Q: The target is a bacterial J domain-containing protein, possibly just one domain of it, with this sequence: MNSAEPTANPLLAPLLALLRQASGSYKVHELLAELRRQELIPPLPGDEQQQLFRLNFLIMNALYQLQAELHDEGWWLLISTLDIRLEPLAPRNTASALAQGEALRSYYLDWQVFWQTDREEVEALLGSFWRACERDEHRAEALTLFALPTGAGPDAIRRRWRELALQHHPDRGGDADTFIRLRWAWEHLKTAK
The binder is a 63-residue minibinder that starts as: MSLEKIKKLFEKAEKLMKEYMKKAPEENPEDFIKIENKFGAILLELSELMEEFEKKEREEKER

Predicted starting complex, target first:
Amino acid sequence: MNSAEPTANPLLAPLLALLRQASGSYKVHELLAELRRQELIPPLPGDEQQQLFRLNFLIMNALYQLQAELHDEGWWLLISTLDIRLEPLAPRNTASALAQGEALRSYYLDWQVFWQTDREEVEALLGSFWRACERDEHRAEALTLFALPTGAGPDAIRRRWRELALQHHPDRGGDADTFIRLRWAWEHLKTAK
Amino acid sequence: MSLEKIKKLFEKAEKLMKEYMKKAPEENPEDFIKIENKFGAILLELSELMEEFEKKEREEKER
């Protein structure tokens, strides 16, 4: 599929069809799954992460173009990553929601965003999530060693460390391997945000 | 990584996105744009991983 023309988004017709069939809402990834099942996703430039970013943009761009057409037909297309659905058009009273929607609309209708996405920005954005997930796995393991719940606060963690360190200290006959594991856990819990 | 872990990460990403959208200042639309771009791409990545691992599990069952 050639995507050189901004008004030639290939997803317009298939997304409109999906939206008219739905009785509830979609999330963006559910729309993607259906588009992939129908083999409707065009080849996209860039590496894997750039392609994901551009794919998200392509779907959102099509939805915002459809929003204008559907508005003329008496429908409001609600658009967010987690909630995409058609509603009968009604007077709208929330000025802040309209302002946020206009900013997002202006962003996703601007094809320069699609072309100007650079690899370094995308890696920073996506990689930060994956790096945080690794830290959270270590935190969860450390809290399990302390026998503390996921939501334990800094004071509870510090009190628990002092209890466990005293109980398992080698000078008191504690197992050295256990003490080392508890110290590992403390190091991860005291530095976590 | 297991399919169970990926599903939990997906649910976590959805929860985080909802929390960030509630906290974003109403007068700062750039925050909403950054949140949509980040979590939009992350959720697509996670959904592709879920599909890949589900395919692997089906192939293992056929053996």
């Amino acid at each position: 599929m050639n995507s050189a023309e901004p008004t030639a988004n290939p997803l317009l017709a298939p997304l409109l069809a999906l939206l008219r069939q739905a009785s509830g809402s979609y999330k963006v990834h559910e729309l993607l799954a259906e588009l992939r099942r129908q083999e409707l996703i065009p080849p996209l430039p860039g590496d894997e992460q750039q392609q994901l970013f551009r794919l998200n943009f392509l779907i959102m761009n099509a939805l915002y173009q459809l929003q204008a057409e559907l508005h003329d037909e008496g429908w409001w297309l609600l658009i967010s990553t987690l909630d995409i659905r058609l509603e009968p058009l009604a007077p709208r009273n929330t000025a802040s929601a309209l302002a946020q929607g206009e900013a997002l609309r202006s962003y996703y209708l601007d094809w320069q965003v699609f072309w100007q996405t650079d690899r370094e920005e995308v890696e920073a954005l996506l990689g930060s999530f994956w790096r945080a997930c690794e830290r959270d796995e270590h935190r969860a393991e450390a809290l399990t060693l302390f026998a503390l719940p996921t939501g334990a606060g800094p004071d509870a963690i510090r009190r628990r460390w002092r209890e466990l360190a005293l109980q398992h200290h080698p000078d008191r006959g504690g197992d050295a391997d256990t003490f080392i594991r508890l110290r590992w856990a403390w190091e991860h819990l005291k530095t976590a945000k | 990584m297991s399919l169970e872990k990926i599903k939990k990460l997906f649910e976590k990403a959805e929860k985080l996105m909802k929390e960030y959208m509630k906290k974003a200042p109403e007068e700062n639309p750039e925050d909403f744009i950054k949140i949509e771009n980040k979590f939009g791409a992350i959720l697509l990545e996670l959904s592709e991983l879920m599909e890949e691992f589900e395919k692997k599990e089906r192939e293992e069952k056929e053996r």
What does the site look like?

A: The binder lays two helices against a mostly helical surface. The target offers greasy and aromatic side chains (Leu32, Leu55, Leu104, Tyr107, Phe129, Trp130), ringed by charged ones such as Lys27, Arg36, Asp136 and Glu137, with Thr81 and Leu82 in a strand and loop nearby. Structures and outcomes here all come from a prediction model; no experiment has tested them.

Q: Begin with p.Ile33Trp. What does Ile33 do in the parent?

A: Ile33, on the binder's second helix, lies against the target's Leu104 and Tyr107. The replacement is predicted to be harmful. Trp33 still meets both residues, but elsewhere the binder's Leu49 loses the target's Trp130. Perhaps the larger ring system fits less easily in a space that suits Ile.

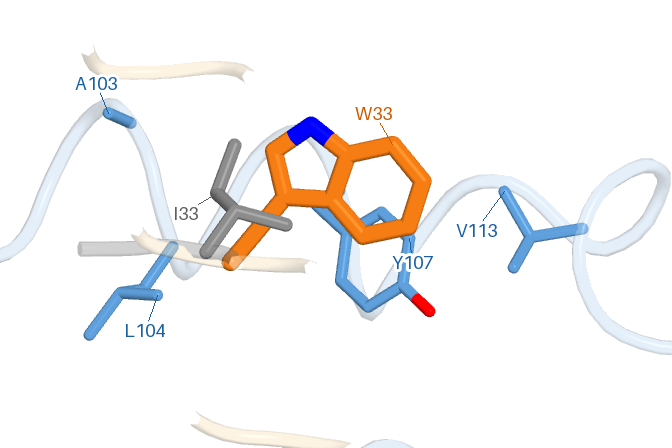
p.Ile33Trp, with the old side chain in gray, the new one in orange and the target's Ala103, Leu104, Tyr107 and Val113 in blue. The close-ups each come from a single predicted structure, whose polar contacts are dashed; the text counts only contacts that most of the models share.

Q: The parent is unchanged, then. What about p.Leu44Glu?

A: Leu44, also on the second helix, is buried among the target's Val28, His29, Leu32, Leu55 and Asn56. This variant is predicted to be strongly harmful, and the model no longer places the binder with confidence, so no new contacts can be read. The likely reason is charge: Glu is costly to bury among greasy side chains.

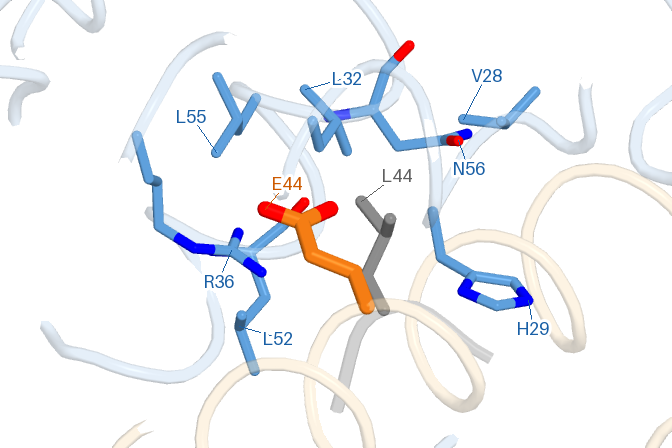
p.Leu44Glu, beside the target's Val28, His29, Leu32, Arg36, Leu52, Leu55 and Asn56.

Q: Next is a pair, p.Glu14Gln with p.Glu45Asp. What do the two Glu residues touch?

A: Glu14, on the first helix, forms a salt bridge with the target's Lys27 and rests on Leu82. Glu45, on the second, packs against Leu52 and Trp130 and hydrogen-bonds to Trp130. Together the replacements are predicted to be strongly harmful, again without a trustworthy pose. Gln14 gives up the charge facing Lys27 and brings no new greasy surface, which may matter, but Asp45 could share the blame.

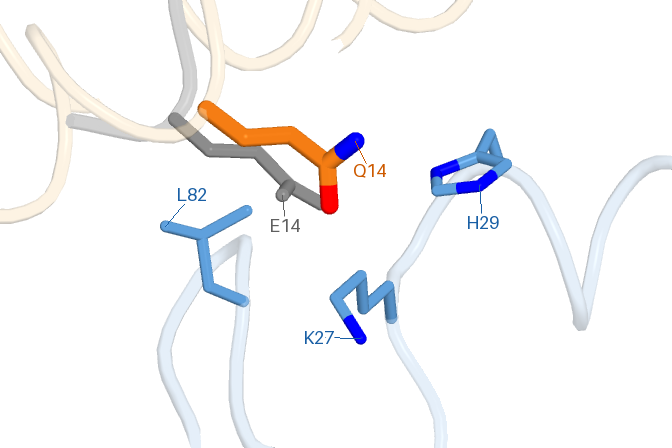
p.Glu14Gln, with the target's Lys27, His29 and Leu82.

Q: And p.Glu14Asp with p.Glu45Ile, on the same parent?

A: The same contacts are at stake: Lys27 and Leu82 for Glu14, Leu52 and Trp130 for Glu45. The pair is predicted to be strongly harmful, and its interface is not modelled reliably. Ile45 cannot make the side-chain hydrogen bond to Trp130 and Asp14 is shorter than Glu, but this variant alone cannot say which counts.

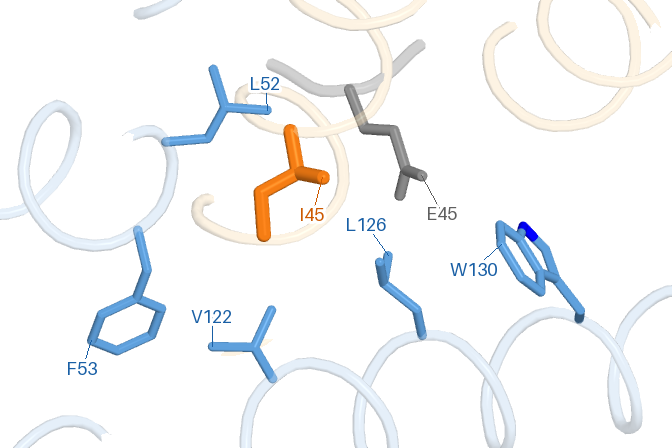
p.Glu45Ile, with the target's Leu52, Phe53, Val122, Leu126 and Trp130.

Q: Then take p.Glu14Asp by itself. Glu14 still pairs with Lys27 and covers Leu82 in the parent.

A: Alone, it is also predicted to be strongly harmful, with no dependable pose. So Asp14 is enough to spoil the design, whatever Ile45 adds in the previous pair. Asp keeps the negative charge but is one carbon shorter, so reach and surface probably matter here as well as charge.

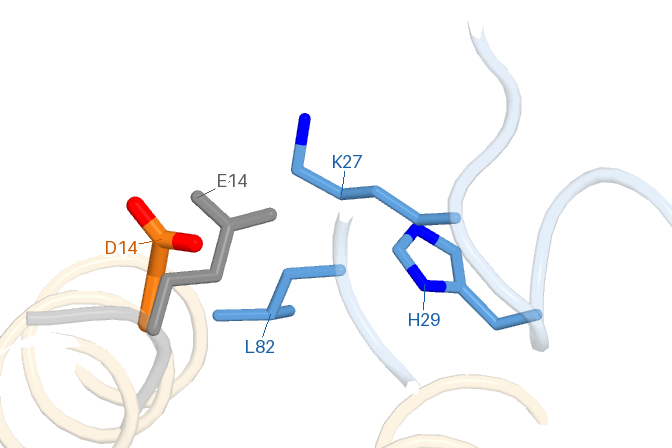
p.Glu14Asp, with the target's Lys27, His29 and Leu82.

Q: What happens with p.Ala13Arg?

A: Ala13 sits on the first helix, its small side chain against the target's Phe129. The variant is predicted to be strongly harmful, and the model loses confidence in how the binder docks. A long, charged side chain probably has no comfortable place where a methyl group meets an aromatic ring.

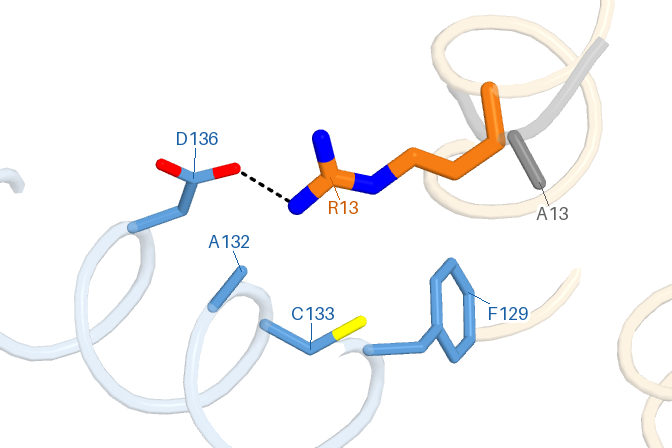
p.Ala13Arg, with the target's Phe129, Ala132, Cys133 and Asp136.

Q: Consider two swaps between greasy residues, p.Ile42Leu with p.Leu43Ile.

A: In the parent, Ile42 packs on the target's Phe129, while its neighbour Leu43 only grazes His29, Thr81 and Leu82. The pair is predicted to be strongly harmful, with no confident placement. Size and polarity hardly change, so the contacts do not explain the result, nor do they show which replacement is responsible.

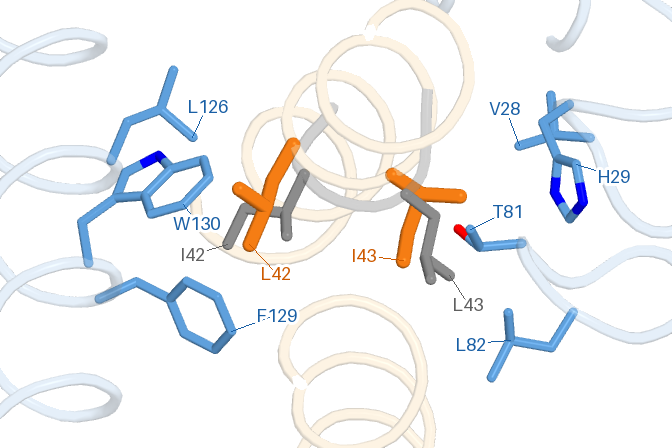
p.Ile42Leu and p.Leu43Ile, with the target's Val28, His29, Thr81, Leu82, Leu126, Phe129 and Trp130.

Q: Now p.Gly40Thr with p.Ala41Trp. What is near those small residues?

A: Gly40 passes close to the target's Asn56 and Thr81, and Ala41 lies near Phe53, Asn56 and Leu126, both with only slight contact. This variant is predicted to be strongly harmful, even though contacts are gained. Thr40 packs on Asn56 and Thr81 and hydrogen-bonds to Thr81; Trp41 covers Phe53, Val122, Leu125 and Leu126. Meanwhile Asn37 loses Phe53, Lys38 loses its hydrogen bond to Ser128, and Leu44 trades Leu55 for Leu52. The added bulk may push neighbours out of place.

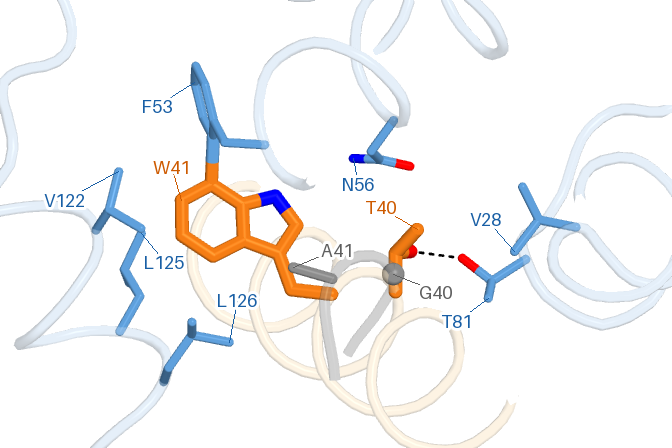
p.Gly40Thr and p.Ala41Trp, with the target's Val28, Phe53, Asn56, Thr81, Val122, Leu125 and Leu126.

Q: What does p.Met17Glu do?

A: Met17, on the first helix, packs on the target's Thr81 and Leu82. The replacement is predicted to be helpful, so Glu17 is carried forward in a new parent. Glu17 keeps Leu82 but gives up Thr81. Elsewhere Lys12 gains Cys133, Leu16 gains Phe129 and Leu43 gains His29, while Leu46 loses Phe129 and Ser47 loses His29. These mixed shifts do not clearly explain the gain.

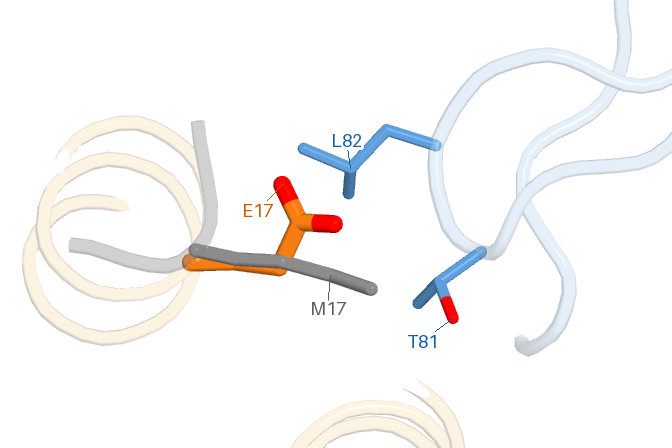
p.Met17Glu, with the target's Thr81 and Leu82.

Q: On this new parent, try p.Ile33Met with p.Glu36Val.

A: Ile33 now packs on the target's Ala103, Leu104 and Tyr107. Glu36 rests on Ser80 and Leu104, and its side chain hydrogen-bonds to both the backbone and side chain of Thr81. The pair is predicted to be strongly harmful, with no reliable pose. Val36 cannot make those side-chain hydrogen bonds, a plausible cause, though Met33 may contribute.

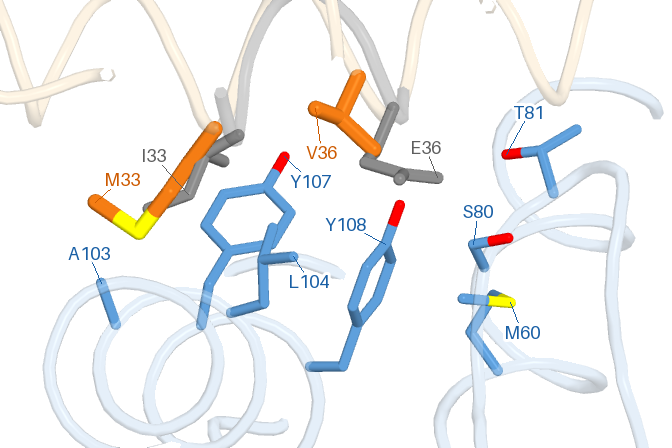
p.Ile33Met and p.Glu36Val, with the target's Met60, Ser80, Thr81, Ala103, Leu104, Tyr107 and Tyr108.

Q: What if position 36 stays polar, as in p.Glu36His with p.Glu45Arg?

A: The parent's Glu36 holds Thr81 as before, and Glu45 packs on Leu52 and Trp130 with a hydrogen bond to Trp130. This variant is predicted to be harmful. His36 packs on Met60, Leu104 and Tyr108 and hydrogen-bonds to Thr81 and Tyr108, but loses the bond to Thr81's backbone. Arg45 stays on Leu52 and Trp130 without the hydrogen bond, and the binder's Leu9 and Leu49 both come away from Trp130. Weaker hold on Trp130 may be the cost, but the two replacements cannot be separated.

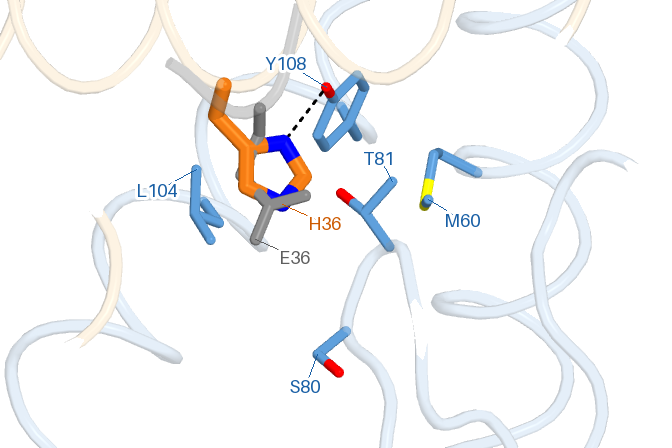
p.Glu36His, with the target's Met60, Ser80, Thr81, Leu104 and Tyr108.

Q: And a milder pair, p.Gly40Ala with p.Ile42Val?

A: Gly40 comes near the target's Val28, Asn56 and Thr81, and Ile42 packs on Phe129. The pair is predicted to be harmful. Ala40 now packs on Asn56 and Val42 keeps Phe129, yet Glu14 no longer packs on Lys27 or Leu82, and Leu49 leaves Trp130. Even a small change in bulk may unsettle the neighbours, though which replacement does so is unclear.

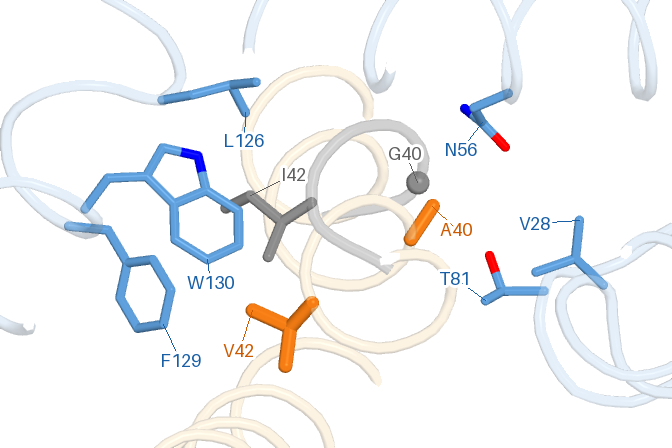
p.Gly40Ala and p.Ile42Val, with the target's Val28, Asn56, Thr81, Leu126, Phe129 and Trp130.

Q: What about p.Ala41Ile alone?

A: Ala41 lightly touches the target's Leu52, Phe53, Asn56 and Leu126. Ile41 is predicted to be harmless, neither better nor worse, so the parent keeps Ala41. The new side chain packs on Leu52, Phe53 and Leu126, but Leu9 and Leu49 lose Trp130. The gains and losses may roughly cancel.

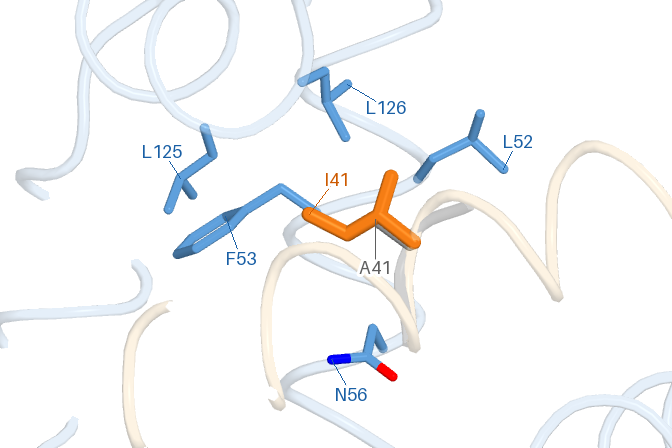
p.Ala41Ile, with the target's Leu52, Phe53, Asn56, Leu125 and Leu126.

Q: Next, p.Lys5Leu with p.Asn37Gly.

A: Lys5, near the start of the first helix, forms a salt bridge with the target's Glu137. Asn37, on the second, packs on Phe53 and Tyr107 and hydrogen-bonds to Tyr107 and Tyr108. Together the replacements are predicted to be strongly harmful, and no pose can be trusted. Leu5 cannot pair with Glu137 and Gly37 has no side chain to bond with the tyrosines; either loss, or both, could be to blame.

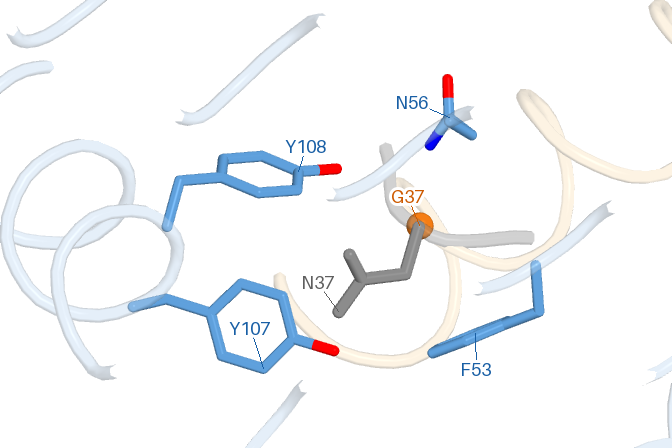
p.Asn37Gly, with the target's Phe53, Asn56, Tyr107 and Tyr108.

Q: How about p.Gly40Gln with p.Leu49Phe?

A: Gly40 skirts the target's Val28, Asn56 and Thr81, and Leu49 packs on Trp130. This pair is predicted to be strongly harmful, and the interface is not confidently modelled. Both new side chains are larger, so crowding is a fair guess, but the two effects cannot be told apart.

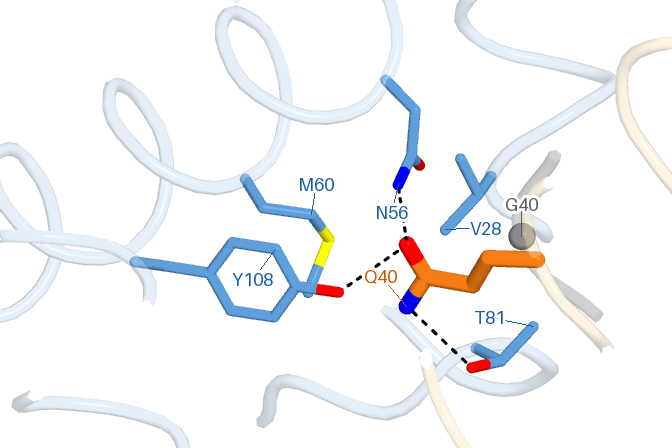
p.Gly40Gln, with the target's Val28, Asn56, Met60, Thr81 and Tyr108.

Q: Now p.Glu14Tyr with p.Ser47Asp, still on the Glu17 parent.

A: Glu14 pairs with the target's Lys27 and packs on it and Leu82; Ser47 barely reaches His29 and Leu32. The pair is predicted to be helpful, and both replacements are carried forward. Tyr14 gives up the salt bridge but still packs on Lys27 and Leu82, and adds a hydrogen bond to His29. Asp47 forms a salt bridge with Arg36, a natural match of opposite charges. The credit is shared, since neither is tested alone.

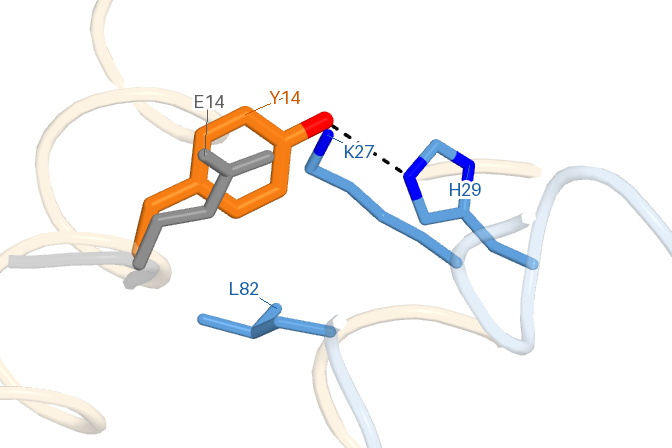
p.Glu14Tyr, with the target's Lys27, His29 and Leu82.

Q: Which design ends up best?

A: The last variant does, carrying p.Glu14Tyr, p.Met17Glu and p.Ser47Asp. It is predicted to be better than the starting design, with a confidently modelled interface. Its sequence is: MSLEKIKKLFEKAYKLEKEYMKKAPEENPEDFIKIENKFGAILLELDELMEEFEKKEREEKER

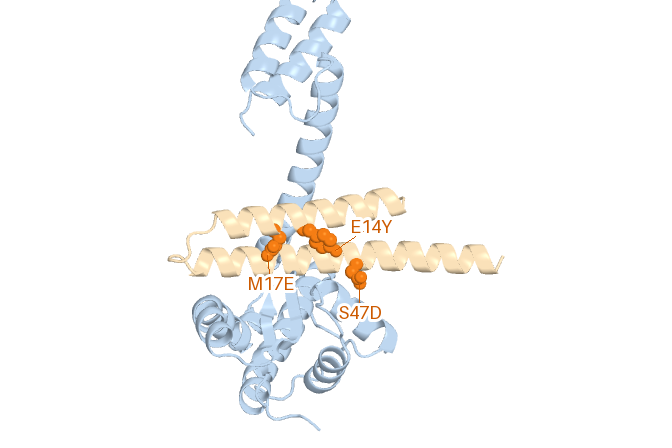
The whole final complex, with the target in pale blue, the binder in pale orange and the side chains that differ from the start as orange spheres.

Q: So what does this target want from a binder?

A: The predictions favor a greasy side chain at position 44, among Val28, Leu32 and Leu55; a charge there is ruinous in the model. They favor a small residue at 13, against Phe129, and Ile rather than Trp at 33, beside Leu104 and Tyr107. Position 41 tolerates Ile as well as Ala.

Around that core, polar partners seem worth keeping: Glu36 for Thr81, Asn37 for Tyr107 and Tyr108, and Glu45 for Trp130. Gly40, Ile42 and Leu49 also look best left alone. The evidence for these six is softer, because their replacements are only tried in pairs.

At the rim, Glu beats Met at 17. Position 14 does poorly with a shortened acid, but accepts Tyr, which covers Lys27 and Leu82, when Asp47 is there to meet Arg36. What to avoid, then, is charge in the greasy pocket, bulk where the helix sits close, and trimming a side chain that reaches the target's edge.